# Designing a nanobody against an archaeal DUF424 domain-containing protein

Target sequence: MWSEVTYKGQVRLADMYYSRSIQYQGSLMINICDAELIGSRIREGNLEVEISKDYFHERIGEEDAIALLRSCSIANLVGKRIVAKALEMRLASPHSVRYINGVPFLMLFKFVHTY

Starting nanobody, numbered sequentially like the target: QVQLQESGGGLVMTGGSLRLSCAVSGRTDYIVFVAWFRQAPGKEREFVSGMMWDDGRTYSADSVKDRFTISRDKTKNTVYLQMNSLKPEDTAVYYCAAVVQPIEGNKLHFKTTLYWGQGTQVTVSS

Structure prediction before any mutation:
Amino acid sequence: MWSEVTYKGQVRLADMYYSRSIQYQGSLMINICDAELIGSRIREGNLEVEISKDYFHERIGEEDAIALLRSCSIANLVGKRIVAKALEMRLASPHSVRYINGVPFLMLFKFVHTY
Amino acid sequence: QVQLQESGGGLVMTGGSLRLSCAVSGRTDYIVFVAWFRQAPGKEREFVSGMMWDDGRTYSADSVKDRFTISRDKTKNTVYLQMNSLKPEDTAVYYCAAVVQPIEGNKLHFKTTLYWGQGTQVTVSS
């Protein structure tokens, strides 16, 4: 029963993300999740996915998230907002999105051409 | 803990064909994506073709998509690149790559790792 107006204590989270970046041999590998997902556990069947600060530890804004998406070689993206952004930027096909209990997951391979 | 070994390179005439192989060993049950890259002298390493390991969906650079076909044999943990209608500009060292994302028990971890092979030379002569 929430509207965008009624969650103003979480407005910064709705525009924010958590990330982790690793440089390896000239390749930038990132994880980004929608901020509201941090700490959650997503289950489907026997599979459990924890959106842990161990792998999503730096809080970033939308501008920084977009910059990471432009510069990365490989990314793990979790959540409706960041996945929609990557599709809007044409970094992957919608067919590459996996849903786990309604949560979209997308792995990017930026060296792959857009479809 | 994943090791990649390419083979099948060599010298071939323009218009000819080669099939590259990449043997993948070690902790291979977490492979997500496999790919071939190439690097010509004086140029940056560039993507050639890649494949999602589980569903087999493929991606290829525009310059090769009608001539090169990536495939794999899950039982042999081997990745292939069939290269047809070869041109002198295809001359490069070809590298196999694998993206691995571990699952520990029933938990998915976001520790993605990229492994590279040592490369195999392909030379296309006119």

Every structure and outcome here is a computed prediction, not a laboratory measurement.

## Trial 1: Val100Thr/Asn106Gly/Leu108Ile/Thr112Leu

In the binder's CDR3, Val100 has no steady contact, while Asn106 and Leu108 pair backbones with target Glu48 and contact target Asn46 and Val49, respectively. Binder Thr112 touches target Met29 and hydrogen-bonds to target Asn76. How do these replacements affect predicted binding?

Result: Positively, and this design becomes the reference. The backbone pairing survives, binder Ile108 adds target Leu47, and binder Leu112 rests against target Ile74, Ala75 and Asn76. Added hydrophobic packing may outweigh lost hydrogen bonds, including binder Arg57's to target Ser96, but no replacement is isolated.

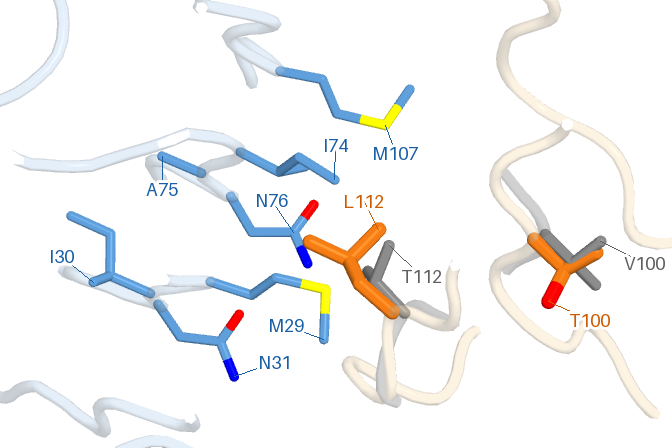
Thr112Leu and Val100Thr with target Met29, Ile74, Ala75 and Asn76; old side chains are gray, new ones orange and target residues blue. Dashes in these pictures mark polar contacts in a single prediction; some don't hold up in repeat predictions, and the text doesn't count them.

## Trial 2: Tyr59His

Binder Tyr59, in CDR2, grazes target Ser96. Does histidine leave predicted affinity intact?

Result: Yes, it is about the same, and the reference stays. Histidine makes no steady contact, suggesting a peripheral position, though binder Arg57 regains its hydrogen bond.

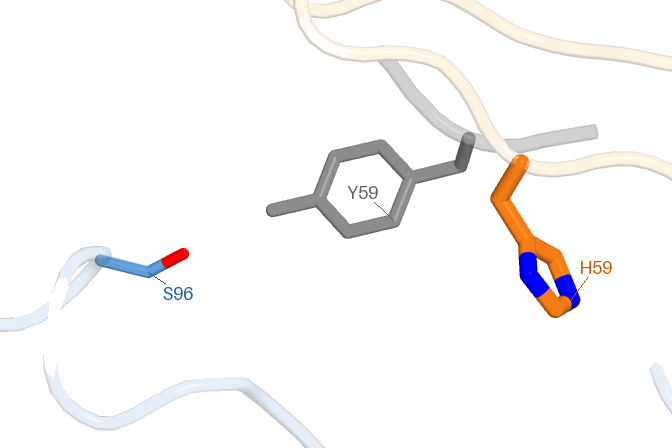
Tyr59His with target Ser96.

## Trial 3: Phe33Tyr/Gly105Ser/Leu112Gly/Tyr115Phe

Binder Phe33, in CDR1, lies against target Phe109 and Phe111, and binder Leu112 covers target residues 74–76. Binder Gly105 and Tyr115 only brush the target. Do these replacements hurt predicted binding?

Result: Yes, badly. No reliable complex emerges. Losing the leucine side chain or adding a hydroxyl among aromatic rings could each be responsible.

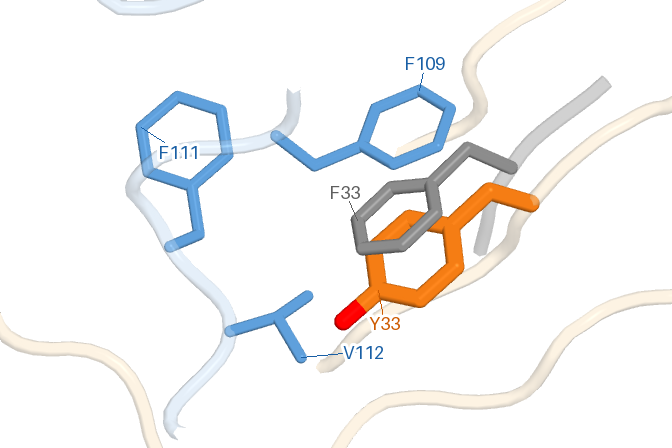
Phe33Tyr with target Phe109, Phe111 and Val112.

## Trial 4: Arg57Gly/Tyr59Leu/Ile108Tyr/Leu114Asn

Binder Ile108 contacts target Leu47, Glu48 and Val49, while binder Arg57, Tyr59 and Leu114 touch the target only lightly. What is the predicted effect on binding?

Result: Strongly negative, with no dependable placement of the binder. Tyrosine may be too bulky at 108, but the other replacements cloud that inference.

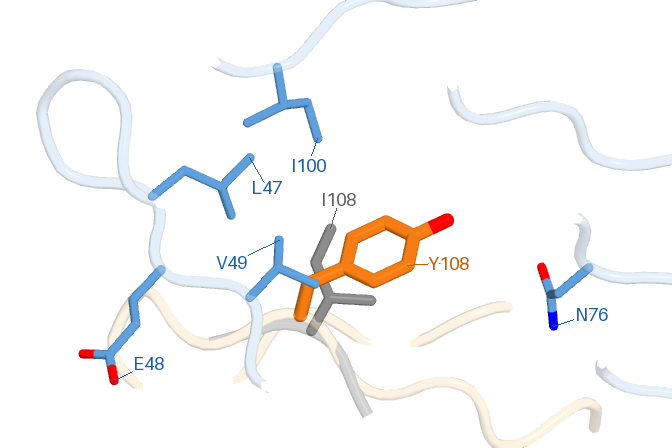
Ile108Tyr with target Leu47, Glu48 and Val49.

## Trial 5: Tyr59His/Ile108Leu

Binder Tyr59 skims target Ser96, and binder Ile108 sits along target residues 47–49. Does modelled affinity survive these replacements?

Result: It actually increases, and both enter the reference. Binder His59 touches target Val112, while binder Leu108 keeps only the backbone bond. Since Tyr59His alone is neutral, leucine or the combination probably helps, though the contacts do not show how.

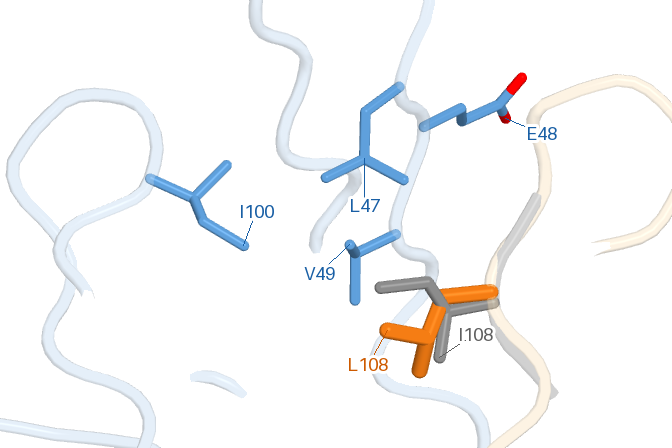
Ile108Leu with target Leu47, Glu48 and Val49.

## Trial 6: Leu114Ile

Binder Leu114, late in CDR3, lightly touches target Tyr24, Ser27 and Met29. Does isoleucine harm predicted binding?

Result: No, it is essentially neutral, and the reference stands. Isoleucine reaches target Ile74 while binder His59 loses target Val112. This edge seems to accept either aliphatic shape.

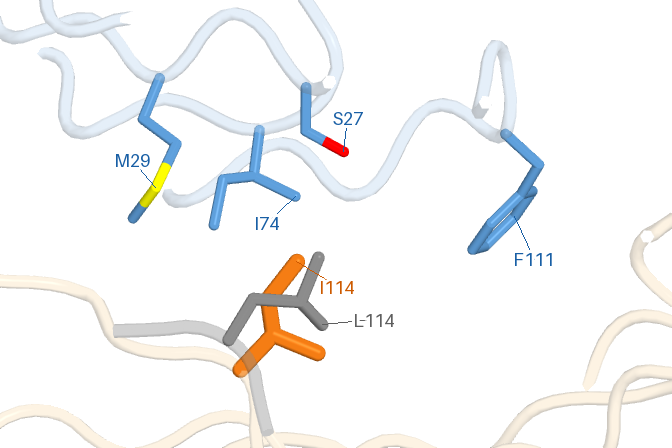
Leu114Ile with target Ser27, Met29 and Ile74.

## Trial 7: Met52Glu/Leu112Thr

Binder Met52, in CDR2, leans on target Phe109, and binder Leu112 on target residues 74–76. Which way does predicted binding move?

Result: Down. Binder Glu52 hydrogen-bonds to target Ser96, and binder Thr112 bonds to target Asn76 while touching target Met29 and Met107. These gains apparently cannot repay the lost packing on target Phe109 and Ile74, though either replacement could be responsible.

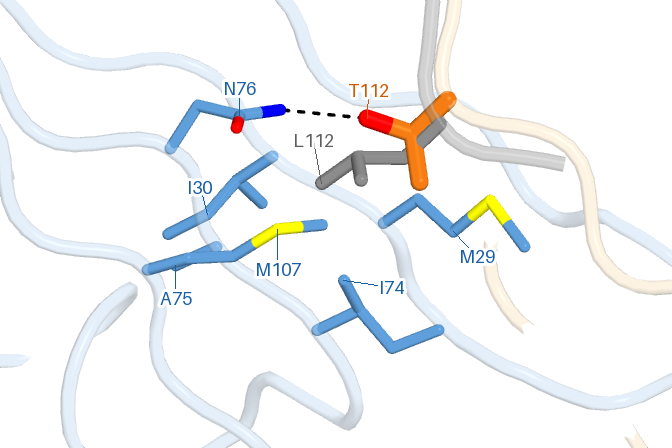
Leu112Thr with target Met29, Ile74, Asn76 and Met107.

## Trial 8: Arg57Lys/Gln101Asn/Phe110His/Leu112Phe

Binder Arg57 and Gln101 hydrogen-bond to target Ser96 and Asn76, respectively. Binder Phe110 fills a largely hydrophobic pocket, and binder Leu112 packs nearby. Does predicted affinity hold?

Result: No, it collapses, leaving no credible complex. Polar histidine in that pocket is one suspect, but shorter side chains at 57 and 101 or a ring at 112 could also matter.

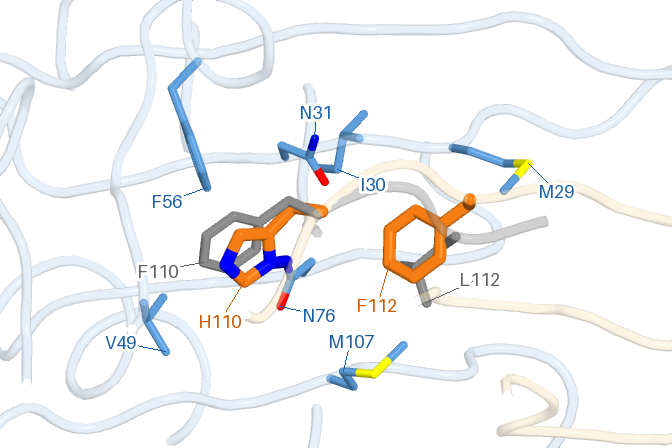
Phe110His and Leu112Phe with target Met29, Val49, Phe56 and Asn76.

## Trial 9: Phe110Trp

Binder Phe110 nestles among target Val49, Ile51, Tyr55, Phe56, Asn76, Val78 and Phe105, with a backbone hydrogen bond to target Asn31. Does tryptophan hurt predicted binding?

Result: Yes, severely, and the binder's placement becomes uncertain. The pocket probably fits a phenyl ring too closely to admit the larger indole.

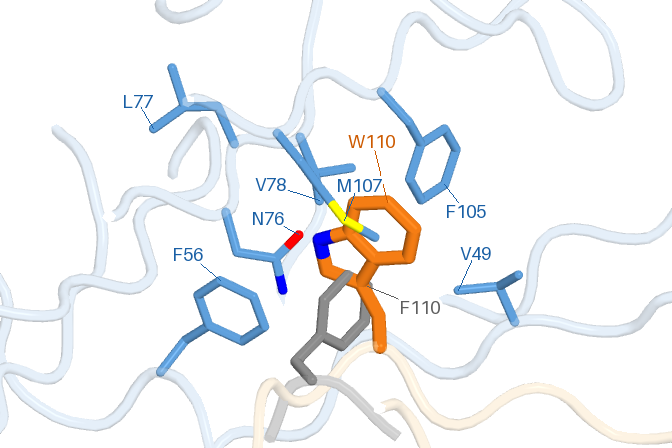
Phe110Trp with target Val49, Phe56, Val78 and Phe105.

## Trial 10: Met52Tyr

Binder Met52 rests on target Phe109. What is tyrosine's effect on predicted binding?

Result: Positive. Tyr52 joins the reference and touches the same target residue, so the contacts alone do not explain the gain. A rigid aromatic ring may complement phenylalanine better than flexible methionine does.

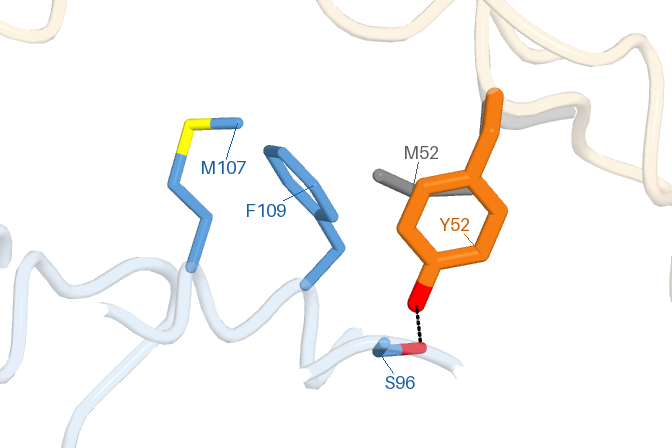
Met52Tyr with target Ser96, Met107 and Phe109.

## Trial 11: Leu108Tyr

Binder Leu108 pairs its backbone with target Glu48. Does tyrosine preserve computed affinity?

Result: No, it drops sharply. Tyrosine keeps the pairing and touches target Val49, but binder His109 loses its hydrogen bond to target Tyr55. The bulky ring may displace the adjoining loop.

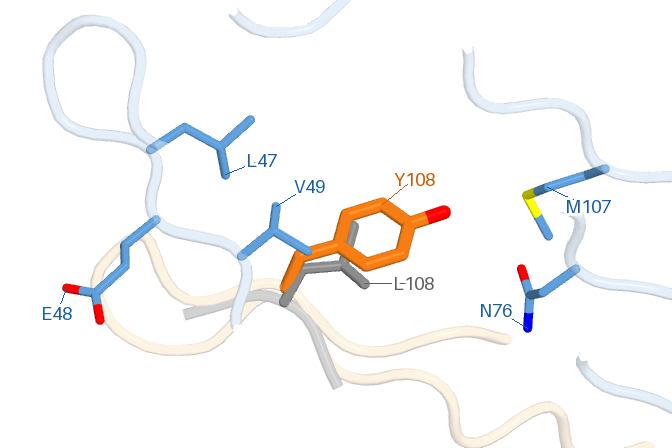
Leu108Tyr with target Leu47, Glu48 and Val49.

## Trial 12: Val32Ala/Arg57Trp/Leu112Tyr/Leu114Arg

Binder Val32, in CDR1, touches target Met107 and Phe109, and binder Arg57 bonds to target Ser96. Binder Leu112 covers target residues 74–76, while binder Leu114 is peripheral. Does predicted binding suffer?

Result: Yes, greatly. Alanine keeps valine's partners, but tryptophan loses the hydrogen bond, tyrosine shifts toward target Met29 and Met107, and binder Phe37 leaves target Phe111. The interface seems to rearrange, with no single cause identifiable.

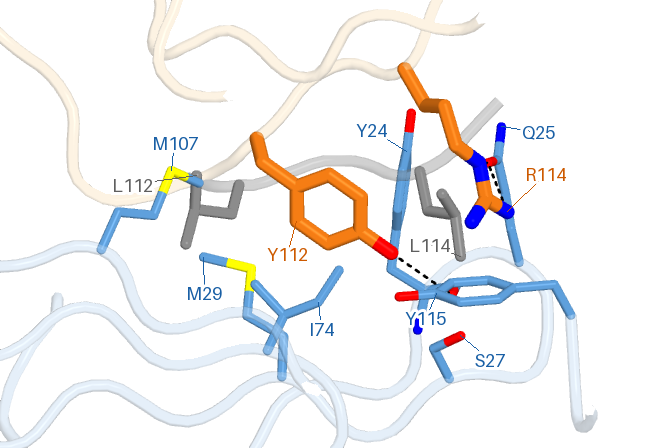
Leu112Tyr and Leu114Arg with target Tyr24, Met29, Ile74 and Met107.

## Trial 13: Gly106Tyr

Binder Gly106 makes a backbone hydrogen bond with target Glu48. What does tyrosine do to predicted binding?

Result: It weakens it greatly. The ring touches target Asn46 and the backbone bond persists, but binder Gln101, Ile103 and Leu112 lose target Asn76, Leu47 and Ile74, respectively. A large side chain here probably reshapes CDR3.

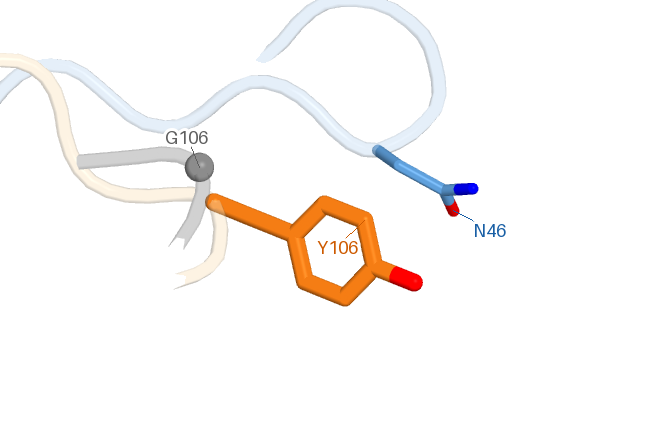
Gly106Tyr with target Asn46.

## Trial 14: Leu112Arg

Binder Leu112 lies against target Ile74, Ala75 and Asn76. Does arginine leave predicted affinity intact?

Result: No, it falls steeply. Arginine finds no steady contact, probably because a long, charged side chain is ill suited to this mostly nonpolar patch.

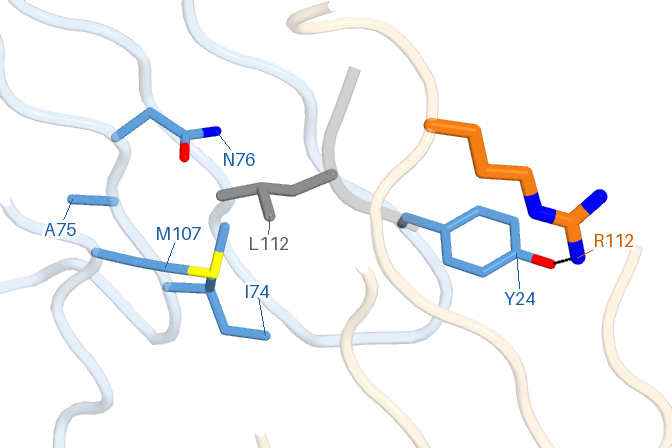
Leu112Arg with target Ile74, Ala75 and Asn76.

## Trial 15: Phe33Ser

Binder Phe33 meets target Phe109 and Phe111. Does serine hurt modelled binding?

Result: Yes, drastically, and no trustworthy complex remains. Small, polar serine presumably leaves a gap in the aromatic cluster.

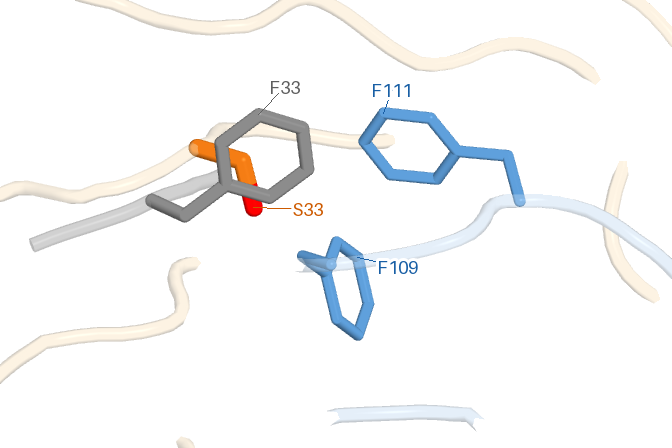
Phe33Ser with target Phe109 and Phe111.

## Trial 16: Val32Thr/Leu114Phe

Binder Val32 contacts target Met107 and Phe109, while binder Leu114 brushes target Tyr24, Ser27 and Met29. What is the predicted effect on binding?

Result: Strongly negative. Phenylalanine packs against target Tyr24, Met29, Ile74 and Phe111, but threonine loses target Phe109 and binder Leu112 loses target Ala75. Polarity at 32 or crowding at 114 could explain the decline.

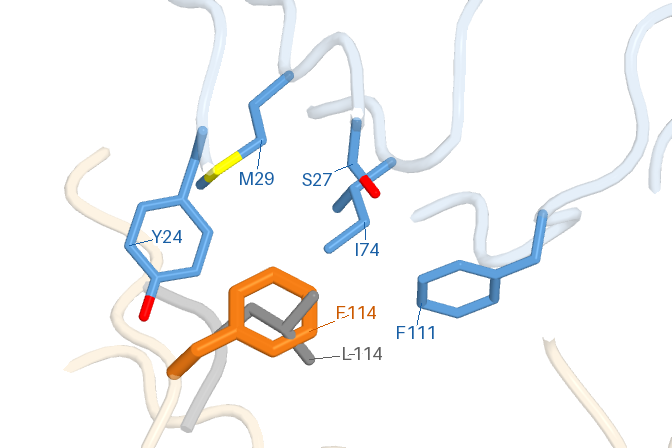
Leu114Phe with target Tyr24, Met29, Ile74 and Phe111.

## What this target wants

The best design comes from trial 10 and carries Met52Tyr/Tyr59His/Val100Thr/Asn106Gly/Thr112Leu. Its interface is confidently modelled, and its predicted binding is far better than the starting design's.

Final sequence: QVQLQESGGGLVMTGGSLRLSCAVSGRTDYIVFVAWFRQAPGKEREFVSGMYWDDGRTHSADSVKDRFTISRDKTKNTVYLQMNSLKPEDTAVYYCAAVTQPIEGGKLHFKLTLYWGQGTQVTVSS

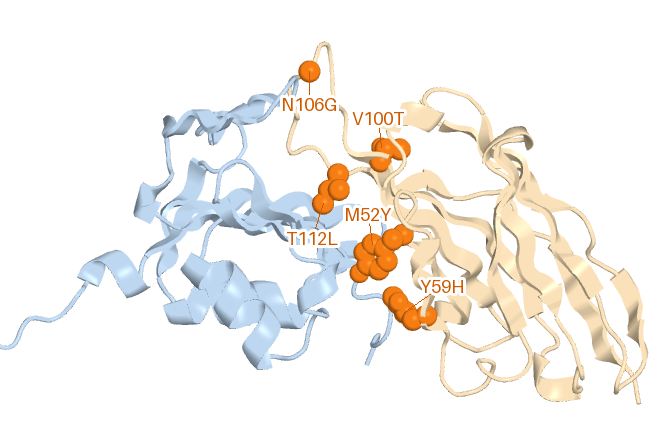
The final complex, with the target pale blue, the binder pale orange and side chains that differ from the start as orange spheres.

The predictions favor a closely fitted, hydrophobic CDR3. Binder Phe110 fills the main pocket, and binder Leu112 covers target residues 74–76. Binder Gly106 and Leu108 pair backbones with target Glu48, where small and aliphatic side chains, respectively, fare best.

They also favor an aromatic cluster around target Phe109 and Phe111, formed by binder Phe33, Tyr52 and framework Phe37 and Phe47, with binder Val32 and Val99 alongside. Polar links accompany this packing, though none is tested alone: binder Asp54, Arg57, Gln101 and His109 meet target Arg98, Ser96, Asn76 and Tyr55, respectively. Binder positions 59 and 114 tolerate conservative replacements.

In the binder, the predictions argue against tyrosine at 106 or 108, tryptophan at 110, arginine at 112 and serine at 33. Extra contacts at one position are a poor trade when neighboring residues lose theirs.